# Reworking a nanobody's grip on a hydrolase surface

The surface in question belongs to an AB hydrolase-1 domain-containing protein from Bacteroidota. The binder, a nanobody, covers a patch built mostly from helices, with a few loop residues at its edge. The patch is mixed: greasy side chains lie close to acidic ones, and a lysine sits nearby.

Target sequence: MKNLLITIAMSVLAYTSFASTTKSNKKMETIILVHGAWADVSSWDAVVPLLKAQGHEVIAINLTGHGKDQTPFAKITFQTYVDQVKAAIGSRNNVILVGHSFAGLIISQVAEEIPSQIKKLVYLAAALPIDGDSLLGLAGQDSNSHISGSLTVDKEHGAAIIAKEGVADILAADAPQQVQEYLAANIKPEPLAPLAEKVHLTEKNFGSVKKVYIYTINDHTISYIAQQRMVKAGKVEKVYTLQSSHTPFISMPDKLSDIIIAESK

Starting nanobody: EVQLVESGGGLVQTGDSLRLSCAASGSTGLILLMAWFRQAPGKQRELVARVGLLGSTKYADFAKVRFTISRDTAKQTVYLQMSSLRPEDTAVYYCAVAVDGEEYWGQGTQVTVSS

Co-folded model of the target and the binder:
């Protein structure tokens, strides 16, 4: 009862300003937001309300083993994330999938498996794969990334760990020091196995789905040069550019949300 | 769990000022966006203003000259300074945040502006 009333009130407020006149003529799209490695659903806390205010249905995913989810890493595979996103899509069609960072691989594999349900893939500072790529493989090709200098692989516990001292530079170089310190203090290990797993993509399925890439020019996690290489290799024609670090949902959520809204039409 | 406590509402006269505040407590983490909404009798709830973690703001057209939103991140508190109040500003004012993908709302504070 309480959670339902809170949800209805927020949705009504975000949805109903001019809603009956404007939104009765507008096709509503479902937008799925998928966070990257070392993050959680809170990445989208500023973006979700902005998208809902336009009348969209918005589902922000908290990947298994992230945030408050305590699932043991040994139970988590790359397919765990893919299945989680597919379950959230359910029977919906014309879905917009937004993937940040590592989640570029997740949304790519979802589009391979259910291409007819996906209207568009939006890659936000993300891994944009070709067939056979993995995150660790792509990261190994990015000589301009700062992540390798702070990355530790703990094979015993199946975890990839970013040293706290590197977090501000790697993830949030354009955020205030207080925000950088918060992120460093709260960063958690990442399940390792999904980072090493390869996508399996075909021209018929994944290749048929429309793609948009959002560049982050000052990104120290996935360098701008690496982003440009992936966009060229993936033949993505529609691009946007943000003057941001790896995390524009912190530094410029309004500009980011405007792009997502434009691509949902 | 996140709790929002609003204060500062009341009965004032046309032309007066009021300052609303809303403190967030509990397991908040970083609150990336804080907002004020209002609902007048018989009308739908509408955005008044919002403020991001880095201080970016957006205002509804009716608010952008007369109202100022601000936040104190250390106190996890959002403020709405309302100036030159008019009878049409009479409403229940609500603060709202999103935390970990869930929306939280205060219970609202009544602002009544007499002519």
């Amino acid at each position: 009862m309480k959670n339902l009333l809170i949800t209805i009130a927020m949705s009504v407020l975000a949805y109903t300003s001019f809603a009956s006149t404007t939104k009765s003529n507008k096709k509503m799209e479902t937008i799925i937001l998928v966070h990257g490695a070392w993050a959680d659903v809170s990445s989208w806390d500023a973006v979700v309300p902005l998208l809902k205010a336009q009348g969209h249905e918005v589902i922000a995913i908290n990947l298994t083993g992230h945030g408050k989810d305590q699932t043991p890493f040994a139970k988590i595979t790359f397919q765990t994330y893919v299945d989680q996103v597919k379950a959230a899509i359910g029977s919906r069609n014309n879905v917009i999938l937004v993937g940040h960072s590592f989640a570029g691989l997740i949304i790519s594999q979802v589009a391979e498996e259910i291409p007819s349900q996906i209207k568009k893939l939006v890659y936000l500072a993300a891994a944009l794969p070709i067939d056979g790529d993995s995150l660790l493989g792509l990261a190994g090709q990015d000589s301009n990334s700062h992540i390798s200098g702070s990355l530790t692989v703990d094979k015993e516990h199946g975890a990839a760990i970013i040293a706290k001292e590197g977090v501000a530079d790697i993830l949030a170089a354009d955020a205030p020091q207080q925000v950088q310190e918060y992120l460093a203090a709260n960063i958690k290990p990442e399940p390792l196995a999904p980072l090493a797993e390869k996508v399996h993509l075909t021209e018929k399925n994944f290749g048929s789905v429309k793609k948009v890439y959002i560049y982050t020019i000052n990104d120290h996690t996935i360098s701008y040069i690496a982003q440009q290489r992936m966009v060229k290799a993936g033949k993505v024609e529609k691009v946007y550019t943000l003057q941001s670090s790896h995390t524009p949902f912190i530094s410029m959520p309004d500009k980011l949300s405007d792009i997502i809204i434009a691509e949902s039409k | 769990e996140v709790q929002l406590v609003e204060s500062g509402g009341g009965l004032v006269q046309t032309g007066d000022s009021l300052r609303l505040s809303c403190a967030a407590s509990g397991s908040t983490g970083l609150i990336l966006l804080m907002a004020w909404f209002r609902q007048a009798p018989g009308k739908q709830r509408e955005l008044v203003a919002r403020v991001g973690l880095l201080g970016s703001t957006k205002y509804a057209d009716f608010a952008k000259v007369r109202f100022t939103i601000s936040r104190d991140t250390a106190k996890q508190t959002v403020y709405l300074q309302m100036s030159s109040l008019r009878p049409e500003d009479t409403a229940v004012y609500y603060c709202a945040v999103a935390v970990d993908g869930e929306e939280y709302w205060g219970q609202g504070t009544q602002v009544t502006v007499s002519s």

Residues are numbered sequentially along each chain. In the starting model, the binder's L30, L32 and L33 (CDR1) and L53 and L54 (CDR2) rest on the target's Y182, D45, A46, P49, V179, P176 and S251. The binder's R50 pairs with the target's D254, and its D100 (CDR3) sits near the target's D40, D45 and K68.

Structures and outcomes here are all computed: each effect is a model's estimate of the interface, and no experiment has confirmed any of them. Each round is compared with the reference, the best design so far.

## 1. V to R at position 99

Problem: Position 99 lies in CDR3. What happens when its small, greasy V becomes a long, positively charged R?

Solution: Predicted binding is improved, and R99 joins the reference. The old V99 made only marginal contact with the target's D45, whereas R99 forms a salt bridge with it. Opposite charges attract, which probably explains the gain. It comes even though the backbone hydrogen bond from the binder's L30 to the target's Y182 is lost.

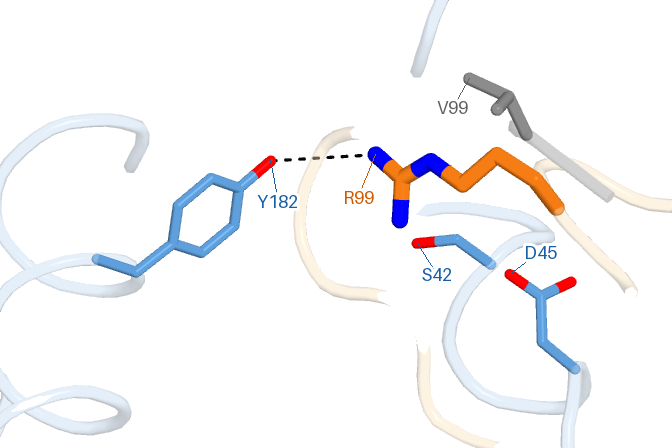
Close-up of V to R at position 99, old side chain gray and new one orange, with the target's S42, D45 and Y182 in blue. Each close-up shows one of several predicted models, with close polar atoms joined by dashes; some don't hold up in repeat predictions, and the text doesn't count them.

## 2. L to Y at position 30

Problem: Position 30 is in CDR1. Can an aromatic Y do more there than L?

Solution: Predicted affinity is unchanged, so L30 stays. Both side chains pack against the target's V179 and Y182, and Y30 also reaches L183. The pose shifts, however, and the neighbouring L32 gives up D45 for I250. The extra contact may simply be offset by these rearrangements.

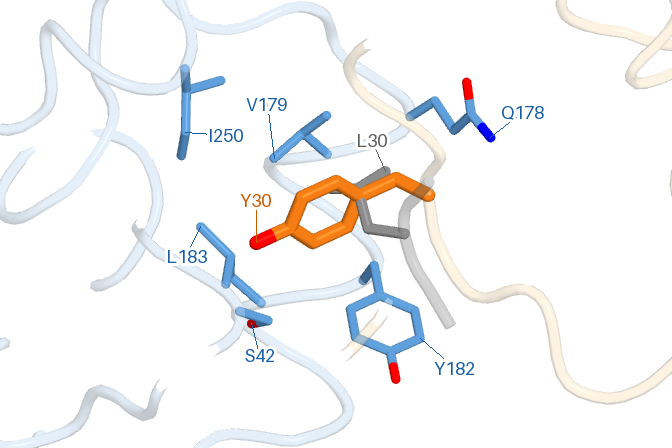
Close-up of L to Y at position 30, with the target's S42, Q178, V179, Y182, L183 and I250.

## 3. G to F at position 52, with D to F at position 100

Problem: Two loops change together: G to F at position 52 in CDR2, and D to F at position 100 in CDR3. Do two aromatic rings suit this surface?

Solution: The pair ranks higher, and both mutations are carried forward. G52 had no steady contact with the target; F52 packs on A46, L50, P253 and D254. D100 had a salt bridge with K68 but sat close to the like-charged D40 and D45. F100 packs on S42 and K68 instead, and its backbone still hydrogen-bonds to D45. Added contact area is a plausible reason, but the credit cannot be divided between the two.

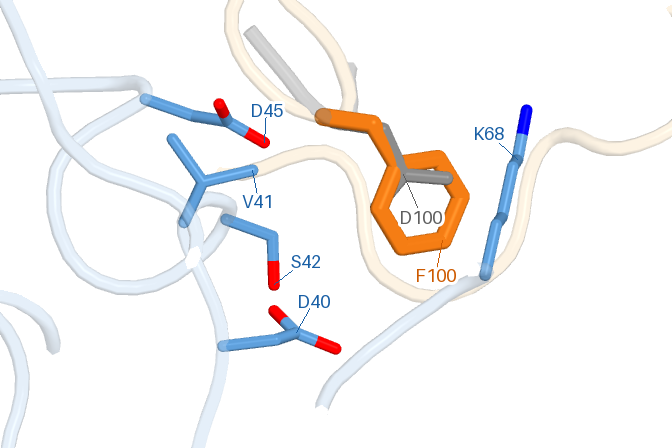
Close-up of D to F at position 100, with the target's D40, V41, S42, D45 and K68.

## 4. L to A at position 54, with G to A at position 101

Problem: Now L becomes A at position 54 in CDR2, and G becomes A at position 101 in CDR3. Does trimming one side chain and slightly enlarging another matter?

Solution: The modelled interface neither improves nor deteriorates, and the reference stands. A54 keeps the target's S251 but loses P176, as expected of a shorter side chain. At 101 the contact is a backbone hydrogen bond to D45, which A preserves.

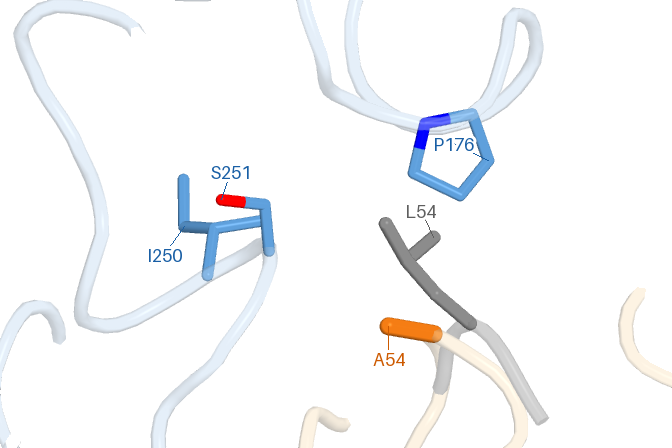
Close-up of L to A at position 54, with the target's P176, I250 and S251.

## 5. T to D at position 28, with G to A at position 101

Problem: T to D at position 28 puts a negative charge in CDR1, again alongside G to A at position 101. Does the charge find a partner?

Solution: Predicted binding stays level, and neither mutation is kept. T28 had no steady contact, and D28 comes only marginally near the target's K68 and Y182. That is too loose to count as a firm charge pair, which may be why little changes. A101 again keeps the backbone hydrogen bond to D45.

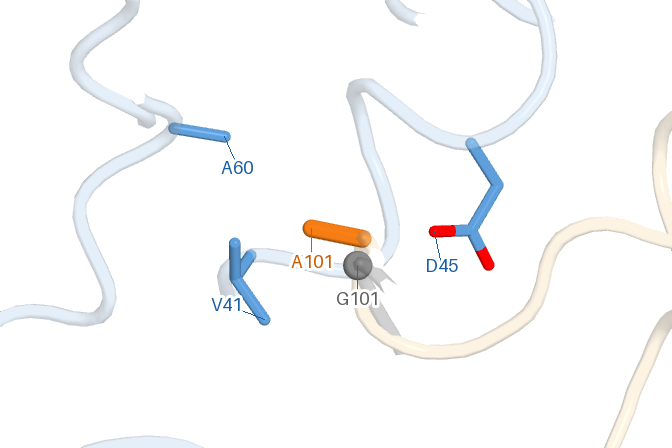
Close-up of G to A at position 101, with the target's V41, D45 and A60.

## 6. R to L at position 50, with F to N at position 52

Problem: Both mutations fall in CDR2: R to L at position 50 removes a charge, and F to N at position 52 swaps an aromatic ring for a small polar group. Can the loop absorb both?

Solution: Predicted affinity falls, so R50 and F52 remain. L50 on the binder still packs on the target's own L50. N52 keeps only P253, where F52 also touched A46, L50 and D254. The lost contact area probably contributes, but the missing positive charge could matter too, and this round cannot separate them.

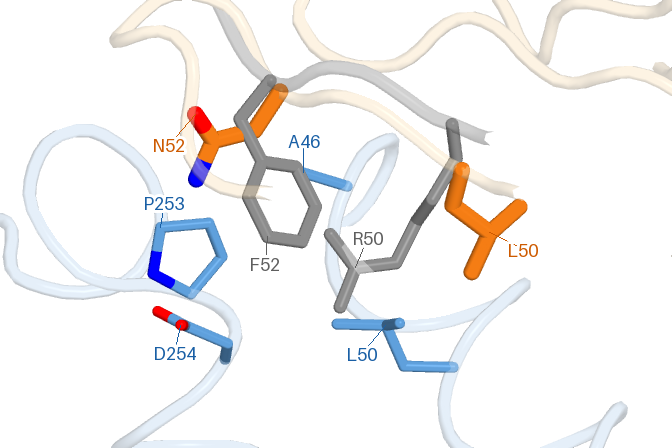
Close-up of F to N at position 52 and R to L at position 50, with the target's A46, L50, P253 and D254.

## 7. L to A at position 54

Problem: Here L to A at position 54 is made alone. How much does the larger side chain contribute?

Solution: Very little, by this prediction: the mutation ranks level with the reference, which keeps L54. A54 stays on S251 and gives up P176, while the binder's L53 picks up P176 and its L32 reaches I250. Contacts gained nearby may make up for the smaller side chain.

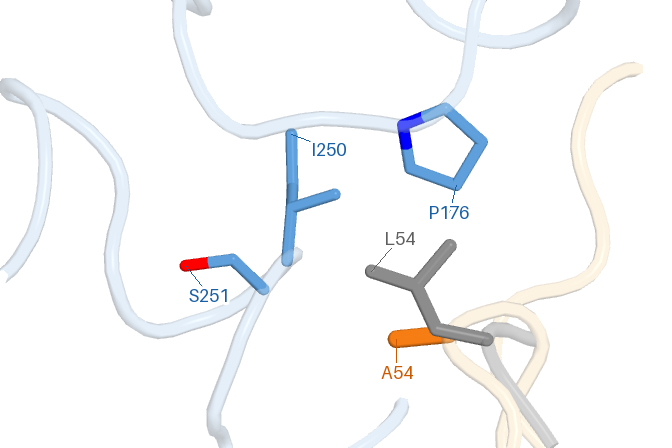
Close-up of L to A at position 54 in the reference of this round, with the target's P176, I250 and S251.

## 8. F to Y at position 100, with E to I at position 103

Problem: In CDR3, F to Y at position 100 adds a hydroxyl, and E to I at position 103 replaces a charged side chain with a greasy one. Do they alter the balance?

Solution: Predicted affinity holds steady, and neither is adopted. Y100 keeps S42, K68 and the backbone hydrogen bond to D45, and adds V41. E103 had packed on the target's S17 and F18, with its side chain hydrogen-bonded to their backbone; I103 has no steady contact. The pose also shifts. The contacts do not explain why such a loss costs so little.

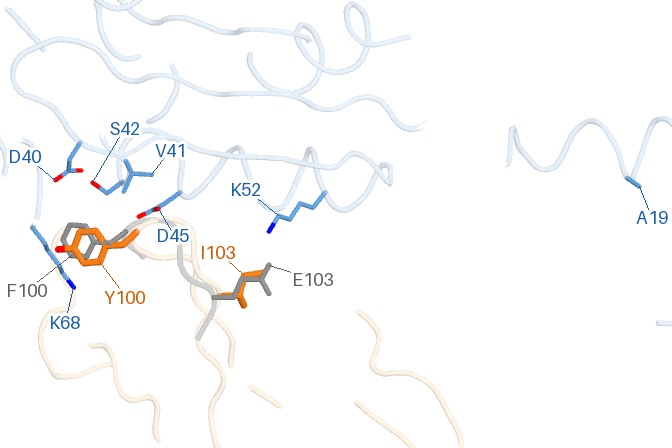
Close-up of F to Y at position 100 and E to I at position 103, with the target's A19, D40, V41, S42, D45, K52 and K68.

## 9. L to V at position 53, with L to A at position 54

Problem: Two neighbouring CDR2 leucines shrink at once: L to V at position 53 and L to A at position 54. Is less bulk a handicap?

Solution: The modelled interface improves, and V53 and A54 both enter the reference. V53 still packs on the target's V179, and A54 still touches P176 and S251. Since L54A alone made no difference, the gain points to V53 or to the combination. One possibility is that smaller side chains fit this stretch more snugly, though the contact changes are too modest to settle it.

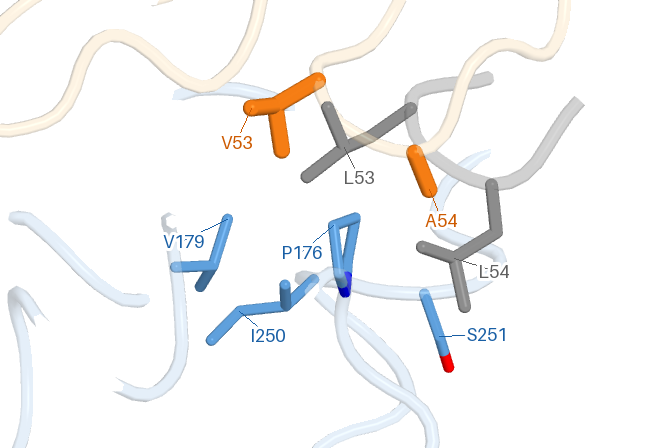
Close-up of L to A at position 54 and L to V at position 53, with the target's P176, V179, I250 and S251.

## 10. F to T at position 52, with F to E at position 100

Problem: Both aromatic rings go: F to T at position 52 and F to E at position 100. Does the interface depend on them?

Solution: Predicted binding is essentially unchanged, and the reference keeps both rings. T52 retains only P253. E100 forms a salt bridge with K68, though it sits near the like-charged D40, and its backbone still bonds to D45. The binder's R50 also regains its salt bridge with D254. New charge pairs may offset the lost packing, so neither ring looks strictly essential.

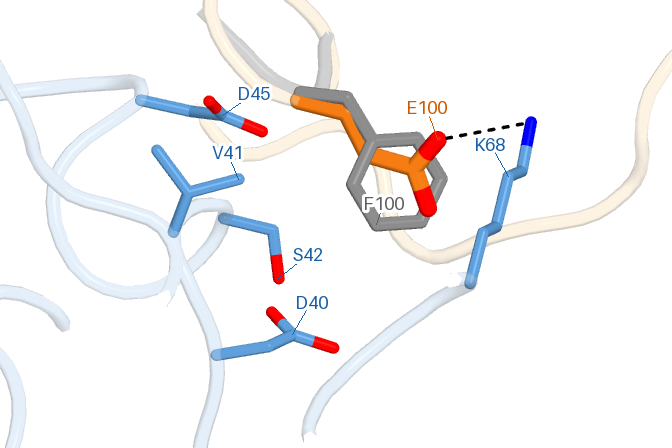
Close-up of F to E at position 100, with the target's D40, V41, S42, D45 and K68.

## 11. A to I at position 96

Problem: Position 96, at the start of CDR3, has no steady contact with the target. Is it therefore free to take a bulkier I?

Solution: No: predicted affinity decreases, and A96 stays. I96 makes no steady target contact either, yet the whole pose shifts. Direct contacts cannot explain the drop; the larger side chain may disturb the binder's own packing.

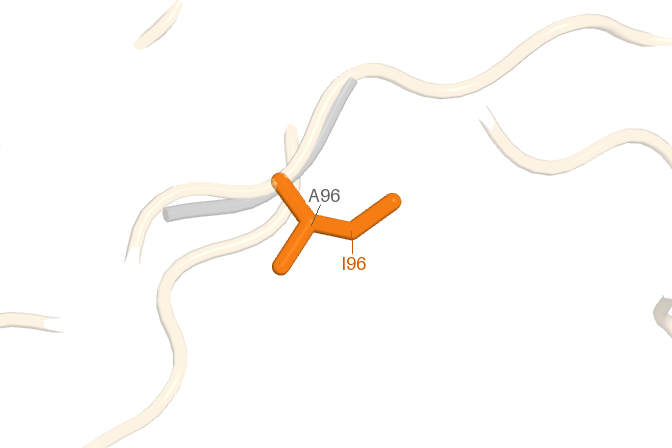
Close-up of A to I at position 96, the old binder laid onto the new pose, with no target residue near enough to be drawn.

## 12. L to F at position 33, with Y to K at position 104

Problem: L to F at position 33 enlarges a CDR1 side chain, and Y to K at position 104 trades an aromatic for a positive charge in CDR3. Does the binding mode survive?

Solution: The pair ranks far lower, and the model no longer settles on a trustworthy pose. In the reference, L33 packs on the target's A46 and P49, while Y104 has no steady contact. Crowding by the larger F33 is one possible cause, but K104 could equally be to blame.

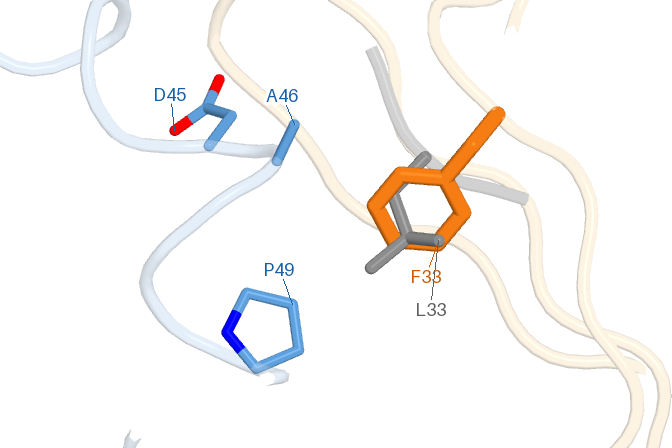
Close-up of L to F at position 33, with the target's D45, A46 and P49.

## 13. G to L at position 29, with R to G at position 99

Problem: G to L at position 29 adds bulk to CDR1, while R to G at position 99 strips a CDR3 side chain away. What is the net effect?

Solution: Predicted binding is reduced, and both mutations are dropped. R99 had a salt bridge with D45 and a hydrogen bond to S42; G99 barely reaches D45. L29 gains nothing firm, grazing Y182 just as G29 did. Losing the charge pair is the likelier reason, in keeping with round 1, but L29 is not cleared.

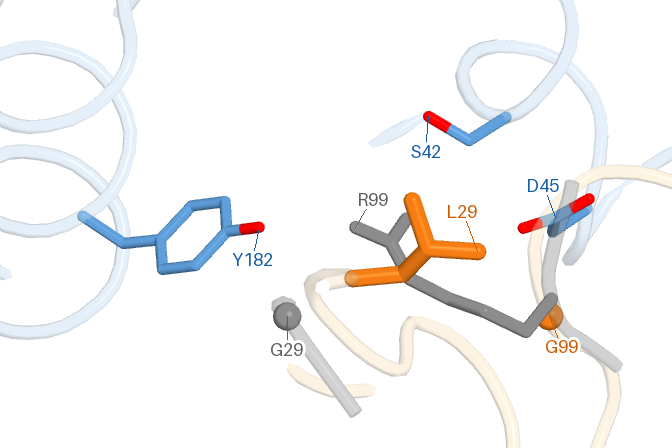
Close-up of R to G at position 99 and G to L at position 29, with the target's S42, D45 and Y182.

## 14. G to A at position 101

Problem: G to A at position 101 now stands alone. Does one added methyl group matter?

Solution: It makes no real difference to predicted affinity, and G101 stays. Either residue's backbone hydrogen-bonds to D45, a contact that does not rely on the side chain.

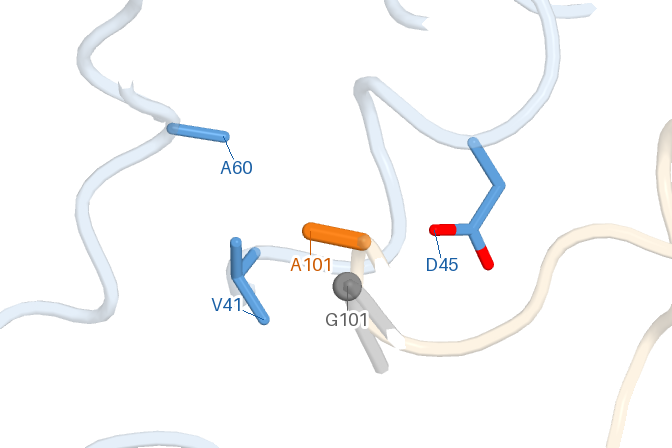
Close-up of G to A at position 101 made alone, with the target's V41, D45 and A60.

## 15. F to Y at position 100

Problem: F to Y at position 100 is also tried by itself. Does the hydroxyl earn its place?

Solution: The mutation ranks on a par with the reference, and F100 remains. Y100 adds packing on D40 and G67, and its side chain hydrogen-bonds to the backbone of K68. These extras bring no predicted gain, perhaps because polar groups give up water to make such bonds.

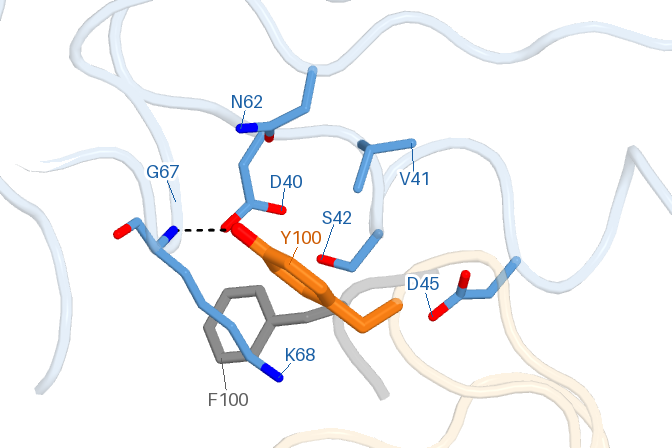
Close-up of F to Y at position 100 made alone, with the target's D40, V41, S42, D45, N62, G67 and K68.

## The design that emerges

The best design carries V99R, G52F, D100F, L53V and L54A, and its predicted binding is far better than the start's.

Final nanobody: EVQLVESGGGLVQTGDSLRLSCAASGSTGLILLMAWFRQAPGKQRELVARVFVAGSTKYADFAKVRFTISRDTAKQTVYLQMSSLRPEDTAVYYCAVARFGEEYWGQGTQVTVSS

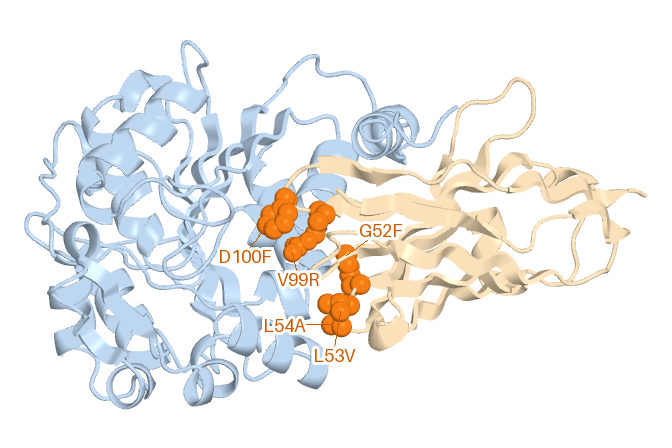
The whole final complex, target pale blue and binder pale orange, with the side chains that differ from the start as orange spheres.

## What this target wants from a binder

The predictions favor a greasy CDR1 and CDR2 beside a CDR3 that answers the target's acidic D45. At position 99, a positive side chain is the clearest request: R improves on V, and the pair that removes it loses ground. At position 101, G and A serve equally, because the backbone makes the bond to D45.

Position 100 is tolerant. F arrived with a gain shared with F52, Y matches it, and E holds level when paired with T52. At position 52, F offers broad packing, but T was tolerated in that same pairing, while N came with a loss shared with L50. Keeping R50 is therefore sensible rather than proven.

In CDR1, L30 and Y30 are equivalent, and L33 fills a spot over A46 and P49 where F, tried only with K104, coincided with collapse. In CDR2, modest side chains suffice: A at 54 costs nothing, and V at 53 is favored in its company.

The main things to avoid are losing the positive charge at 99 and adding bulk at 96, where even a residue without target contact can upset the pose. Changing L33 and Y104 together is riskier still.